Scientist: What surface does this antibody Fv cover on its target, a helix-turn-helix domain-containing protein from Microbacterium?

The target sequence is: MRPGVATSEVYLSPSQVCDLVPGMTVANLKDLRASGKGPAFCKPTGDSGKVTVYKQSDVIAWVERSRKSTTEQP

The starting heavy chain (HC) and light chain (LC) are: VH: EVQLVESGGGLVQPGGSLRLSCVASGLTLSKYPMSWVRQAPGKGLEWVSAISPKGSLTYYSDSVKGRFTISRDSSMNTLYLQMDSLRVEDTAVYFCARELQIEVEGFRKPLPDLAYWGQGTLVTVSS VL: QSVVTQPPSVSAAPGQKVTISCSGGSFNSPYYRVSWYQQLPGTAPKLLIYDNNQRPSGIPDRFSGSKSGTSATLDITGLQTGDEADYYCGTGNLATQTGVFGGGTKLTVL

The two are predicted to dock like this:
Amino acid sequence: MRPGVATSEVYLSPSQVCDLVPGMTVANLKDLRASGKGPAFCKPTGDSGKVTVYKQSDVIAWVERSRKSTTEQP
Amino acid sequence: EVQLVESGGGLVQPGGSLRLSCVASGLTLSKYPMSWVRQAPGKGLEWVSAISPKGSLTYYSDSVKGRFTISRDSSMNTLYLQMDSLRVEDTAVYFCARELQIEVEGFRKPLPDLAYWGQGTLVTVSS
Amino acid sequence: QSVVTQPPSVSAAPGQKVTISCSGGSFNSPYYRVSWYQQLPGTAPKLLIYDNNQRPSGIPDRFSGSKSGTSATLDITGLQTGDEADYYCGTGNLATQTGVFGGGTKLTVL
Repeated sequence: MRPGVATSEVYLSPSQVCDLVPGMTVANLKDLRASGKGPAFCKPTGDSGKVTVYKQSDVIAWVERSRKSTTEQP
Repeated sequence: EVQLVESGGGLVQPGGSLRLSCVASGLTLSKYPMSWVRQAPGKGLEWVSAISPKGSLTYYSDSVKGRFTISRDSSMNTLYLQMDSLRVEDTAVYFCARELQIEVEGFRKPLPDLAYWGQGTLVTVSS
Repeated sequence: QSVVTQPPSVSAAPGQKVTISCSGGSFNSPYYRVSWYQQLPGTAPKLLIYDNNQRPSGIPDRFSGSKSGTSATLDITGLQTGDEADYYCGTGNLATQTGVFGGGTKLTVL
């Protein structure tokens, strides 16, 4: 199998991103898009369109780049 | 104390159906991603399925995709695995498990690391 | 690629150190994190190590993990008879949010 070959990509709506990343809100995602600080996103209906989607792997990569020490313990 | 208790296992013929349940105490299931993991007798662990906290995202291993359906009921604090078209190779102890989460700038991101496990329920598929 | 390989068994005497290896081609990526689980006979697995080398609360520091290149290791020092168990490494595929486990390693203490 060739390195980097994805079997499928999942694209998420902003509300699905908030399900994947609890604590995130659609408003927060919009602010992050505006400031250039959030996950990479796509505008499939054009730059001025209302539709925004996120590739699931880009959302996870963004969260992983932001990792801090955790206090969650069993 | 977090506890996860699976039920609904049993003996079923090939082609049959079962629904497994996992009831949680000490946590609200709908705040956490959850997984099902199975272990055939004398064999290793195999990840089966996962579901996002609100249930809008579900994930399946290739071995069960199209046959199994993961779901949750927030009002009952219960996770389900509907198993259809069962095969002999689905024979296993099925565990439910809560994924670990880490805090990132006030957000929590699920890790695929399984911090809390139930004790399992046995499913036997045999003619 | 989701093949993850472990030796089927390892052994060492009480008080000694043992190293259990886990290898996978995808481990070179920083987005594939390795976890380790202990399964005592007749029980559910227990998380020992997450995020390559982090210990959950309650796991003694004689358990440690590392990841380098395509390989990860679990080190257990000061072996006790109660450490006899099956040990599994696991990792996730960030693109698909799916999991995979190694085949497991049976640890025998003396």

Colleague: It covers helices and adjoining loops, where nonpolar L20, V21, I60 and V63 are accompanied by polar D19, Q56, E64 and R67. Every structure and outcome here is predicted, and none comes from measurement. Numbering is sequential along each chain, and residues without an HC or LC label belong to the target.

Scientist: LC D51, in CDR-L2, forms a salt bridge with R67. True or false: LC D51W weakens predicted binding.

Colleague: True, predicted binding is weaker, so the start remains the current lead. The design has no reliable pose, so lost charge pairing and added bulk are only possible explanations.

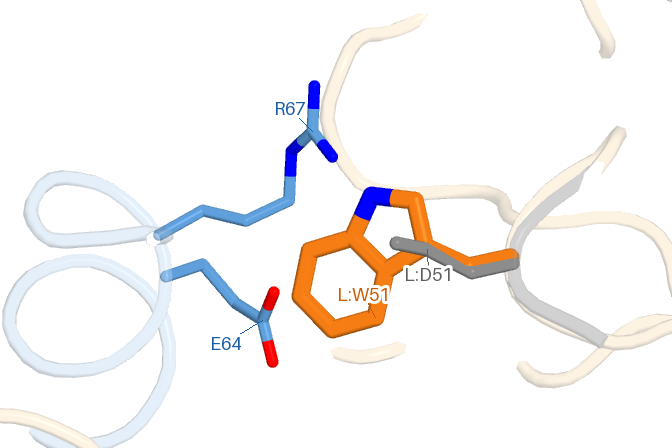
LC D51W is shown with E64 and R67, with the old side chain gray, the new one orange and target residues blue. In every panel, a dashed line is a polar contact in that particular model; the description keeps to bonds found in a majority of the models.

Scientist: HC K109, in CDR-H3, lies against V63 and pairs with E64, while LC L94, in CDR-L3, meets I60. Could HC K109E/LC L94I give a tighter hold?

Colleague: Yes, the modelled hold is tighter, and this becomes the current lead. HC E109 rests against V63 and E64 despite the like charge, and LC I94 contacts I60 and E64. HC V104 gains V63 and R67, and HC F107 gains W62. Broader packing may outweigh the repulsion, though neither mutation can be credited alone.

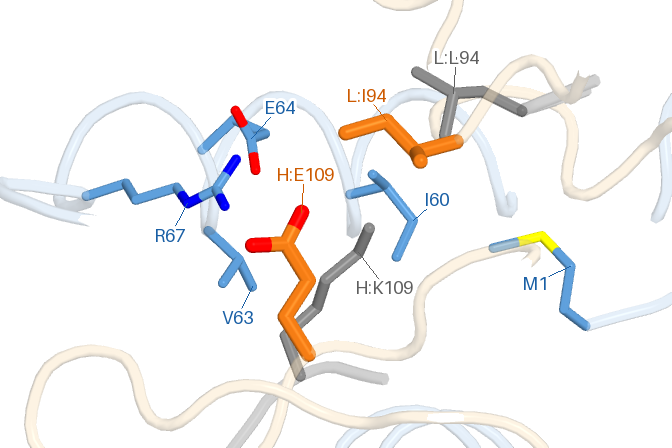
HC K109E/LC L94I is shown with I60, V63, E64 and R67.

Scientist: HC S35 in CDR-H1 grazes M1, and HC E103 in CDR-H3 grazes T71. LC Q97 in CDR-L3 contacts M1 and Q56 and shares a backbone hydrogen bond with R2. Is HC S35M/HC E103S/LC Q97F worth synthesizing for tighter binding?

Colleague: No, it is predicted to bind far worse. No dependable pose emerges. The larger side chains might crowd the target's N-terminus, but their effects cannot be separated.

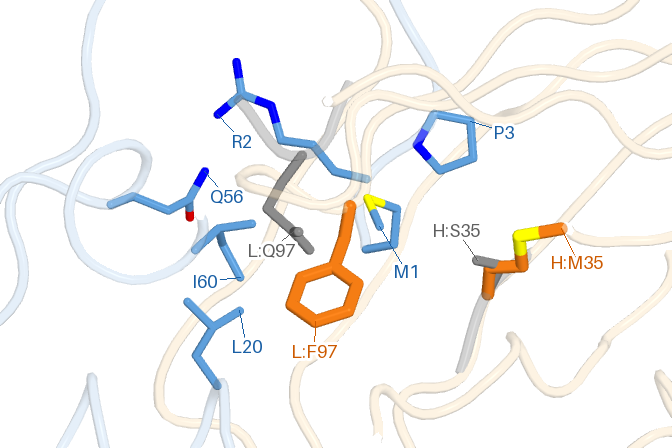
LC Q97F/HC S35M is overlaid on the earlier pose with M1, R2 and Q56.

Scientist: In CDR-H3, HC F107 nestles against V21, G23, M24 and W62, and HC P112 meets M1. Would HC F107W/HC P112M disrupt binding?

Colleague: Yes, predicted binding is severely disrupted, and the pose is uncertain. Tryptophan may overfill the phenylalanine's niche, or losing proline may loosen the loop.

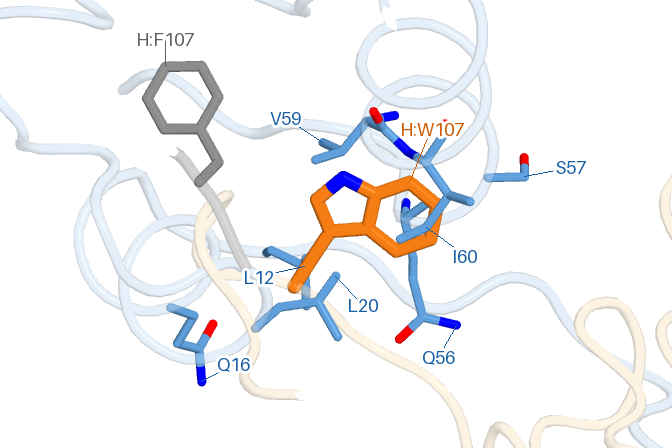
HC F107W is overlaid on the earlier pose with L12, Q16, L20 and I60.

Scientist: Also in CDR-H3, HC L100 brushes Q73, and HC A115 has no lasting target contact. True or false: HC L100V/HC A115E makes a weaker binder.

Colleague: False, it is predicted to bind more strongly and becomes the current lead. Neither new residue holds the target steadily, but the pose shifts and HC Y59 settles against Q56. The benefit may be indirect, through loop shape.

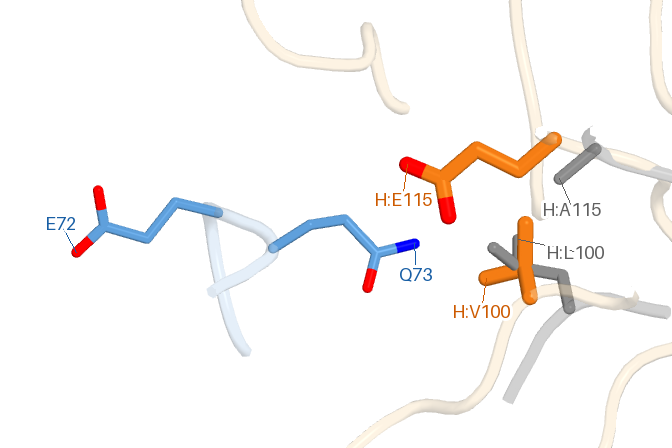
HC L100V/HC A115E is shown with E72 and Q73.

Scientist: HC G106 in CDR-H3 skims P22 and G23, HC E115 has no regular partner on the target, and LC D51 pairs with R67. Could HC G106I/HC E115Q/LC D51T tighten the hold?

Colleague: No, the computed hold is far looser, with no trustworthy pose. A branched residue may strain a turn that suits glycine, and the charge changes could also contribute.

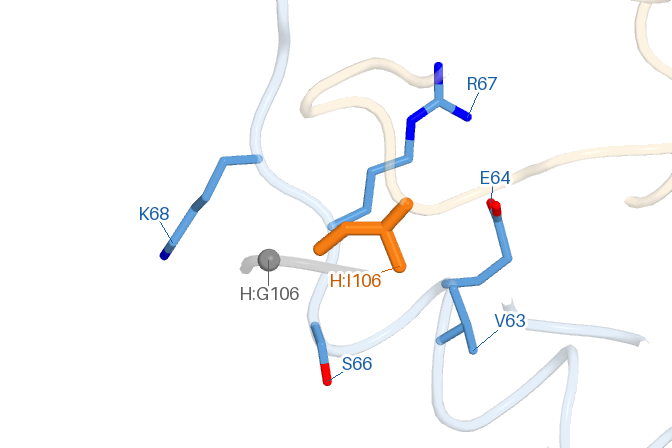
HC G106I is overlaid on the earlier pose with V63, E64, S66, R67 and K68.

Scientist: HC E109 still touches V63 and the similarly charged E64. Is HC E109L worth making if I want tighter binding?

Colleague: Yes, probably: predicted binding improves, making this the current lead. HC L109 contacts I60 and E64, plausibly replacing repulsion with nonpolar packing. The pose shifts, bringing HC W47 against M1 and P3, and HC S61 against P3. HC Y59 loses its packing with Q56, HC V104 leaves S66, and LC D51 loses its bridge to R67, so that bridge appears dispensable here.

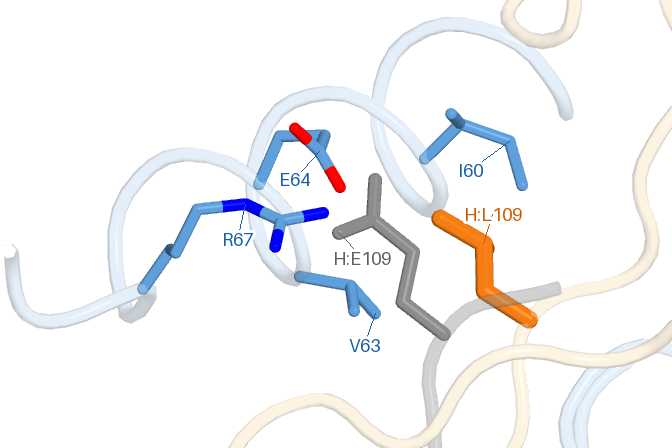
HC E109L is shown with I60, V63, E64 and R67.

Scientist: HC E99, at the base of CDR-H3, hydrogen-bonds to the backbone of M1. Would HC E99Q disrupt binding?

Colleague: No, it enhances predicted binding and joins the current lead. HC Q99 has no persistent target contact. HC W47 and HC S61 release the N-terminus, while HC Y59 packs against Q56 again. Removing a charge at the loop's base may help, but the contacts do not settle why.

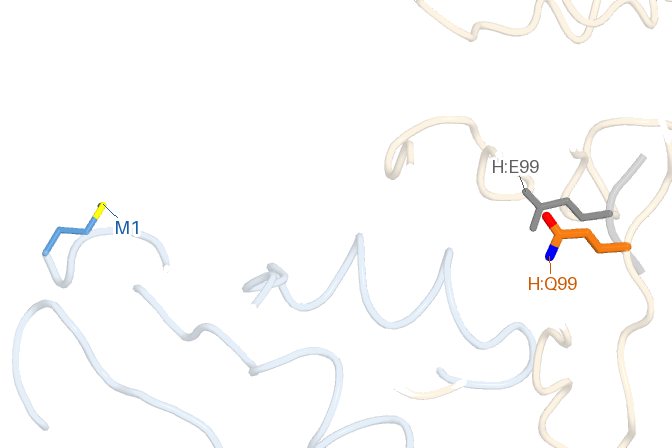
HC E99Q is shown with M1.

Scientist: In CDR-H2, HC G55 hydrogen-bonds through its backbone to D19, and HC Y59 both bonds to and leans on Q56. HC Q101 in CDR-H3 grazes P22. True or false: HC G55K/HC Y59N/HC Q101L weakens binding.

Colleague: True, modelled binding is much weaker. HC K55 keeps the backbone bond and HC L101 still grazes P22, but HC N59 loses Q56. Asparagine's shorter reach is a likely cause, though it is not tested alone.

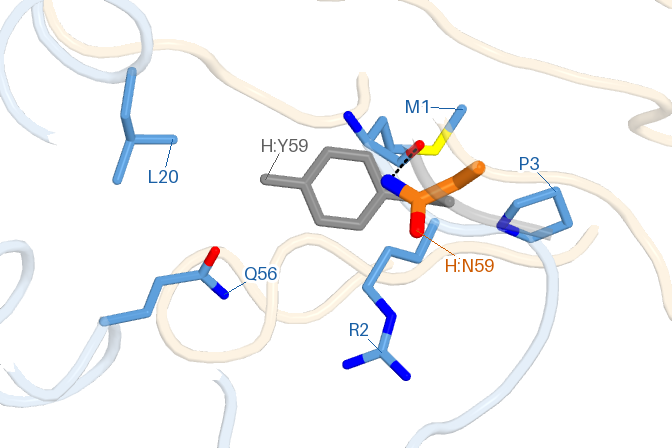
HC Y59N is shown with M1, L20 and Q56.

Scientist: LC P30, in CDR-L1, makes no sustained target contact. Could LC P30K give a tighter hold?

Colleague: No, the expected hold stays similar, and the current lead stands. Lysine finds no stable partner either, which probably explains the indifference.

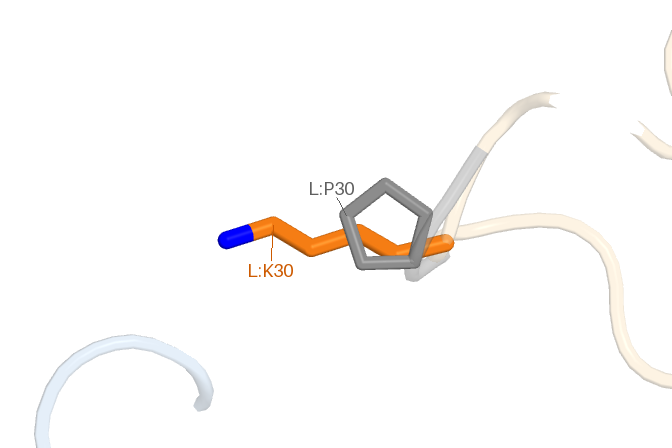
LC P30K is shown with no target residue close enough to draw.

Scientist: HC I102 in CDR-H3 just reaches R67, while LC S29 in CDR-L1 has no steady contact. Is HC I102V/LC S29D worth synthesizing for a tighter grip?

Colleague: Probably not, as predicted binding looks unchanged, and the pair is set aside. HC V102 still brushes R67 and LC D29 engages nothing consistently, so both seem peripheral.

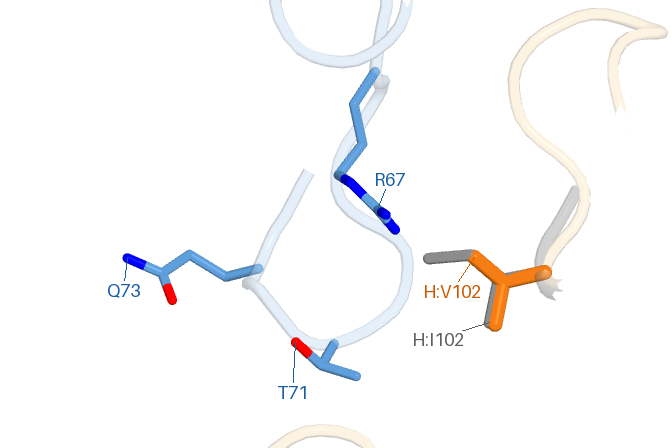
HC I102V is shown with R67, T71 and Q73.

Scientist: LC Y31 in CDR-L1 lies against A61 and E64, LC G99 in CDR-L3 lacks a steady contact, and HC I102 brushes R67. Would HC I102V/LC Y31M/LC G99M disrupt binding?

Colleague: No, computed binding improves, and all three enter the current lead. LC M31 keeps only A61, and neither HC V102 nor LC M99 holds the target. HC E105 loses S66, and LC I94 loses E64. These contacts do not explain the gain. The earlier neutral design with HC I102V hints that the LC mutations matter, without isolating either.

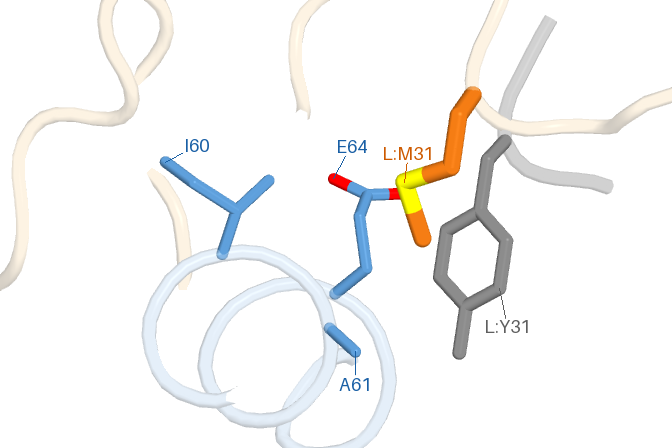
LC Y31M is shown with I60, A61 and E64.

Scientist: HC K54 and HC G55 in CDR-H2 both offer backbone hydrogen bonds to D19, and the lysine also rests against it. True or false: HC K54R/HC G55A makes a weaker binder.

Colleague: False, predicted binding barely shifts, and the current lead stays. HC R54 preserves the lysine's contacts, while HC A55 only grazes D19. The loop's remaining bonds may suffice.

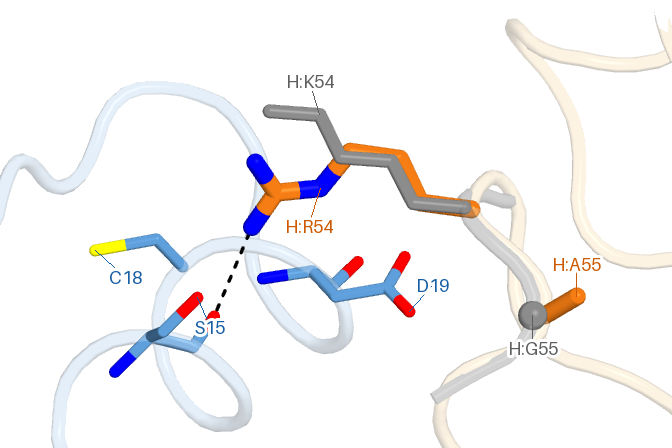
HC K54R/HC G55A is shown with S15, C18 and D19.

Scientist: In CDR-H3, HC E105 lies against K68, and HC L109 now covers I60, V63 and E64. Could HC E105Q/HC L109W strengthen the hold?

Colleague: No, the predicted hold is far looser. HC Q105 merely skims S66 and T70. HC W109 reaches L20, V21, I60 and V63 and hydrogen-bonds to E64. HC V104 regains S66, LC D51 regains R67 and LC I94 regains E64, but packing is lost between HC Y59 and Q56, LC M31 and A61, and LC A95 and S57. The large ring may displace neighbouring loops, and removing the acid near K68 may also hurt.

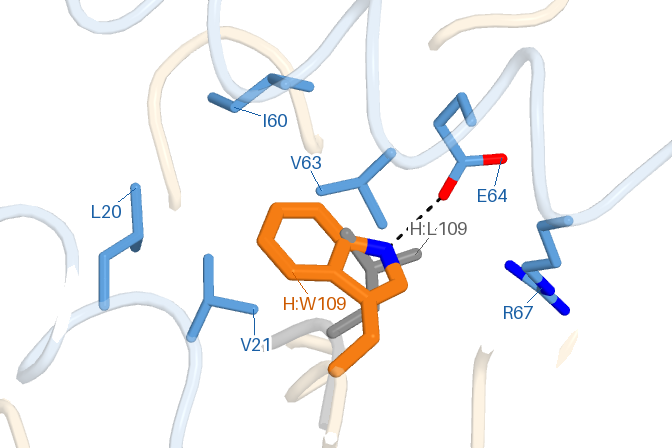
HC L109W is shown with L20, V21, I60, V63 and E64.

Scientist: HC G106 skims P22 and G23, HC R108 touches P22 and shares a backbone hydrogen bond with it, and HC L109 covers I60, V63 and E64. Is the CDR-H3 design HC G106A/HC R108K/HC L109F worth making for tighter binding?

Colleague: No, it is expected to bind worse. HC A106 and HC K108 retain the old contacts, but HC F109 loses E64. LC D51 regains R67, while HC E105 leaves K68 and LC A95 leaves S57. An aromatic ring may again fit less well than leucine, though the accompanying mutations leave that uncertain.

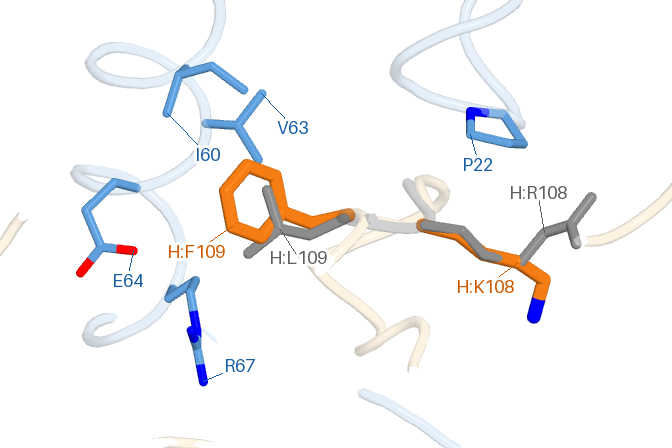
HC L109F/HC R108K is shown with P22, I60, V63 and E64.

Scientist: Which design is best overall?

Colleague: The one carrying HC E99Q/L100V/I102V/K109L/A115E and LC Y31M/L94I/G99M. It is predicted to bind far better than the start, with a confidently modelled interface.

Its sequence is: VH: EVQLVESGGGLVQPGGSLRLSCVASGLTLSKYPMSWVRQAPGKGLEWVSAISPKGSLTYYSDSVKGRFTISRDSSMNTLYLQMDSLRVEDTAVYFCARQVQVEVEGFRLPLPDLEYWGQGTLVTVSS VL: QSVVTQPPSVSAAPGQKVTISCSGGSFNSPMYRVSWYQQLPGTAPKLLIYDNNQRPSGIPDRFSGSKSGTSATLDITGLQTGDEADYYCGTGNIATQTMVFGGGTKLTVL

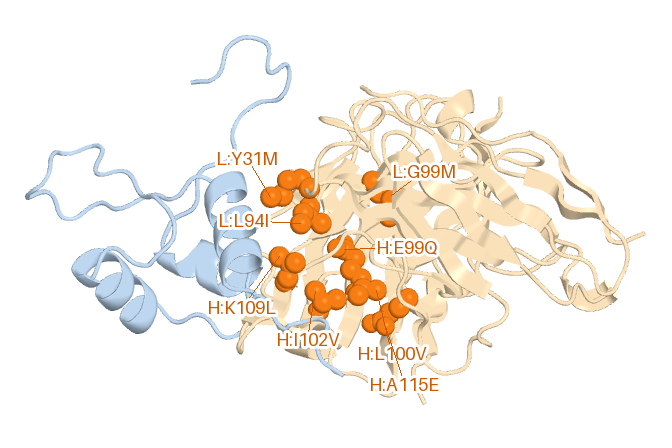
The final complex shows the target in pale blue and the binder in pale orange, with side chains that differ from the start as orange spheres.

Scientist: What does this target want from a binder?

Colleague: The predictions favor nonpolar packing framed by polar anchors. HC S52 through HC S56 cradle D19 with serine hydroxyls and backbone bonds, while HC L57 covers L12, Q16 and L20. Q56 takes the long, hydrogen-bonding HC Y59 and the backbone of LC A95. The backbone of HC R108 holds P22, and positively charged LC R33 pairs with E64.

For packing, they favor phenylalanine at HC 107 against V21, M24 and W62, with aliphatic HC V104, HC L109, HC P110 and LC I94 around I60 and V63, and LC M31 on A61. The clearest preferences, from single mutations, are leucine over glutamate at HC 109 and glutamine over glutamate at HC 99.

They disfavor tryptophan at LC 51, as well as designs that put aromatics at HC 109, enlarge HC 106 or HC 107, shorten HC 59 or place phenylalanine at LC 97, although those latter warnings come from combined mutations. A side chain that fits appears to matter more than one that touches more of the target.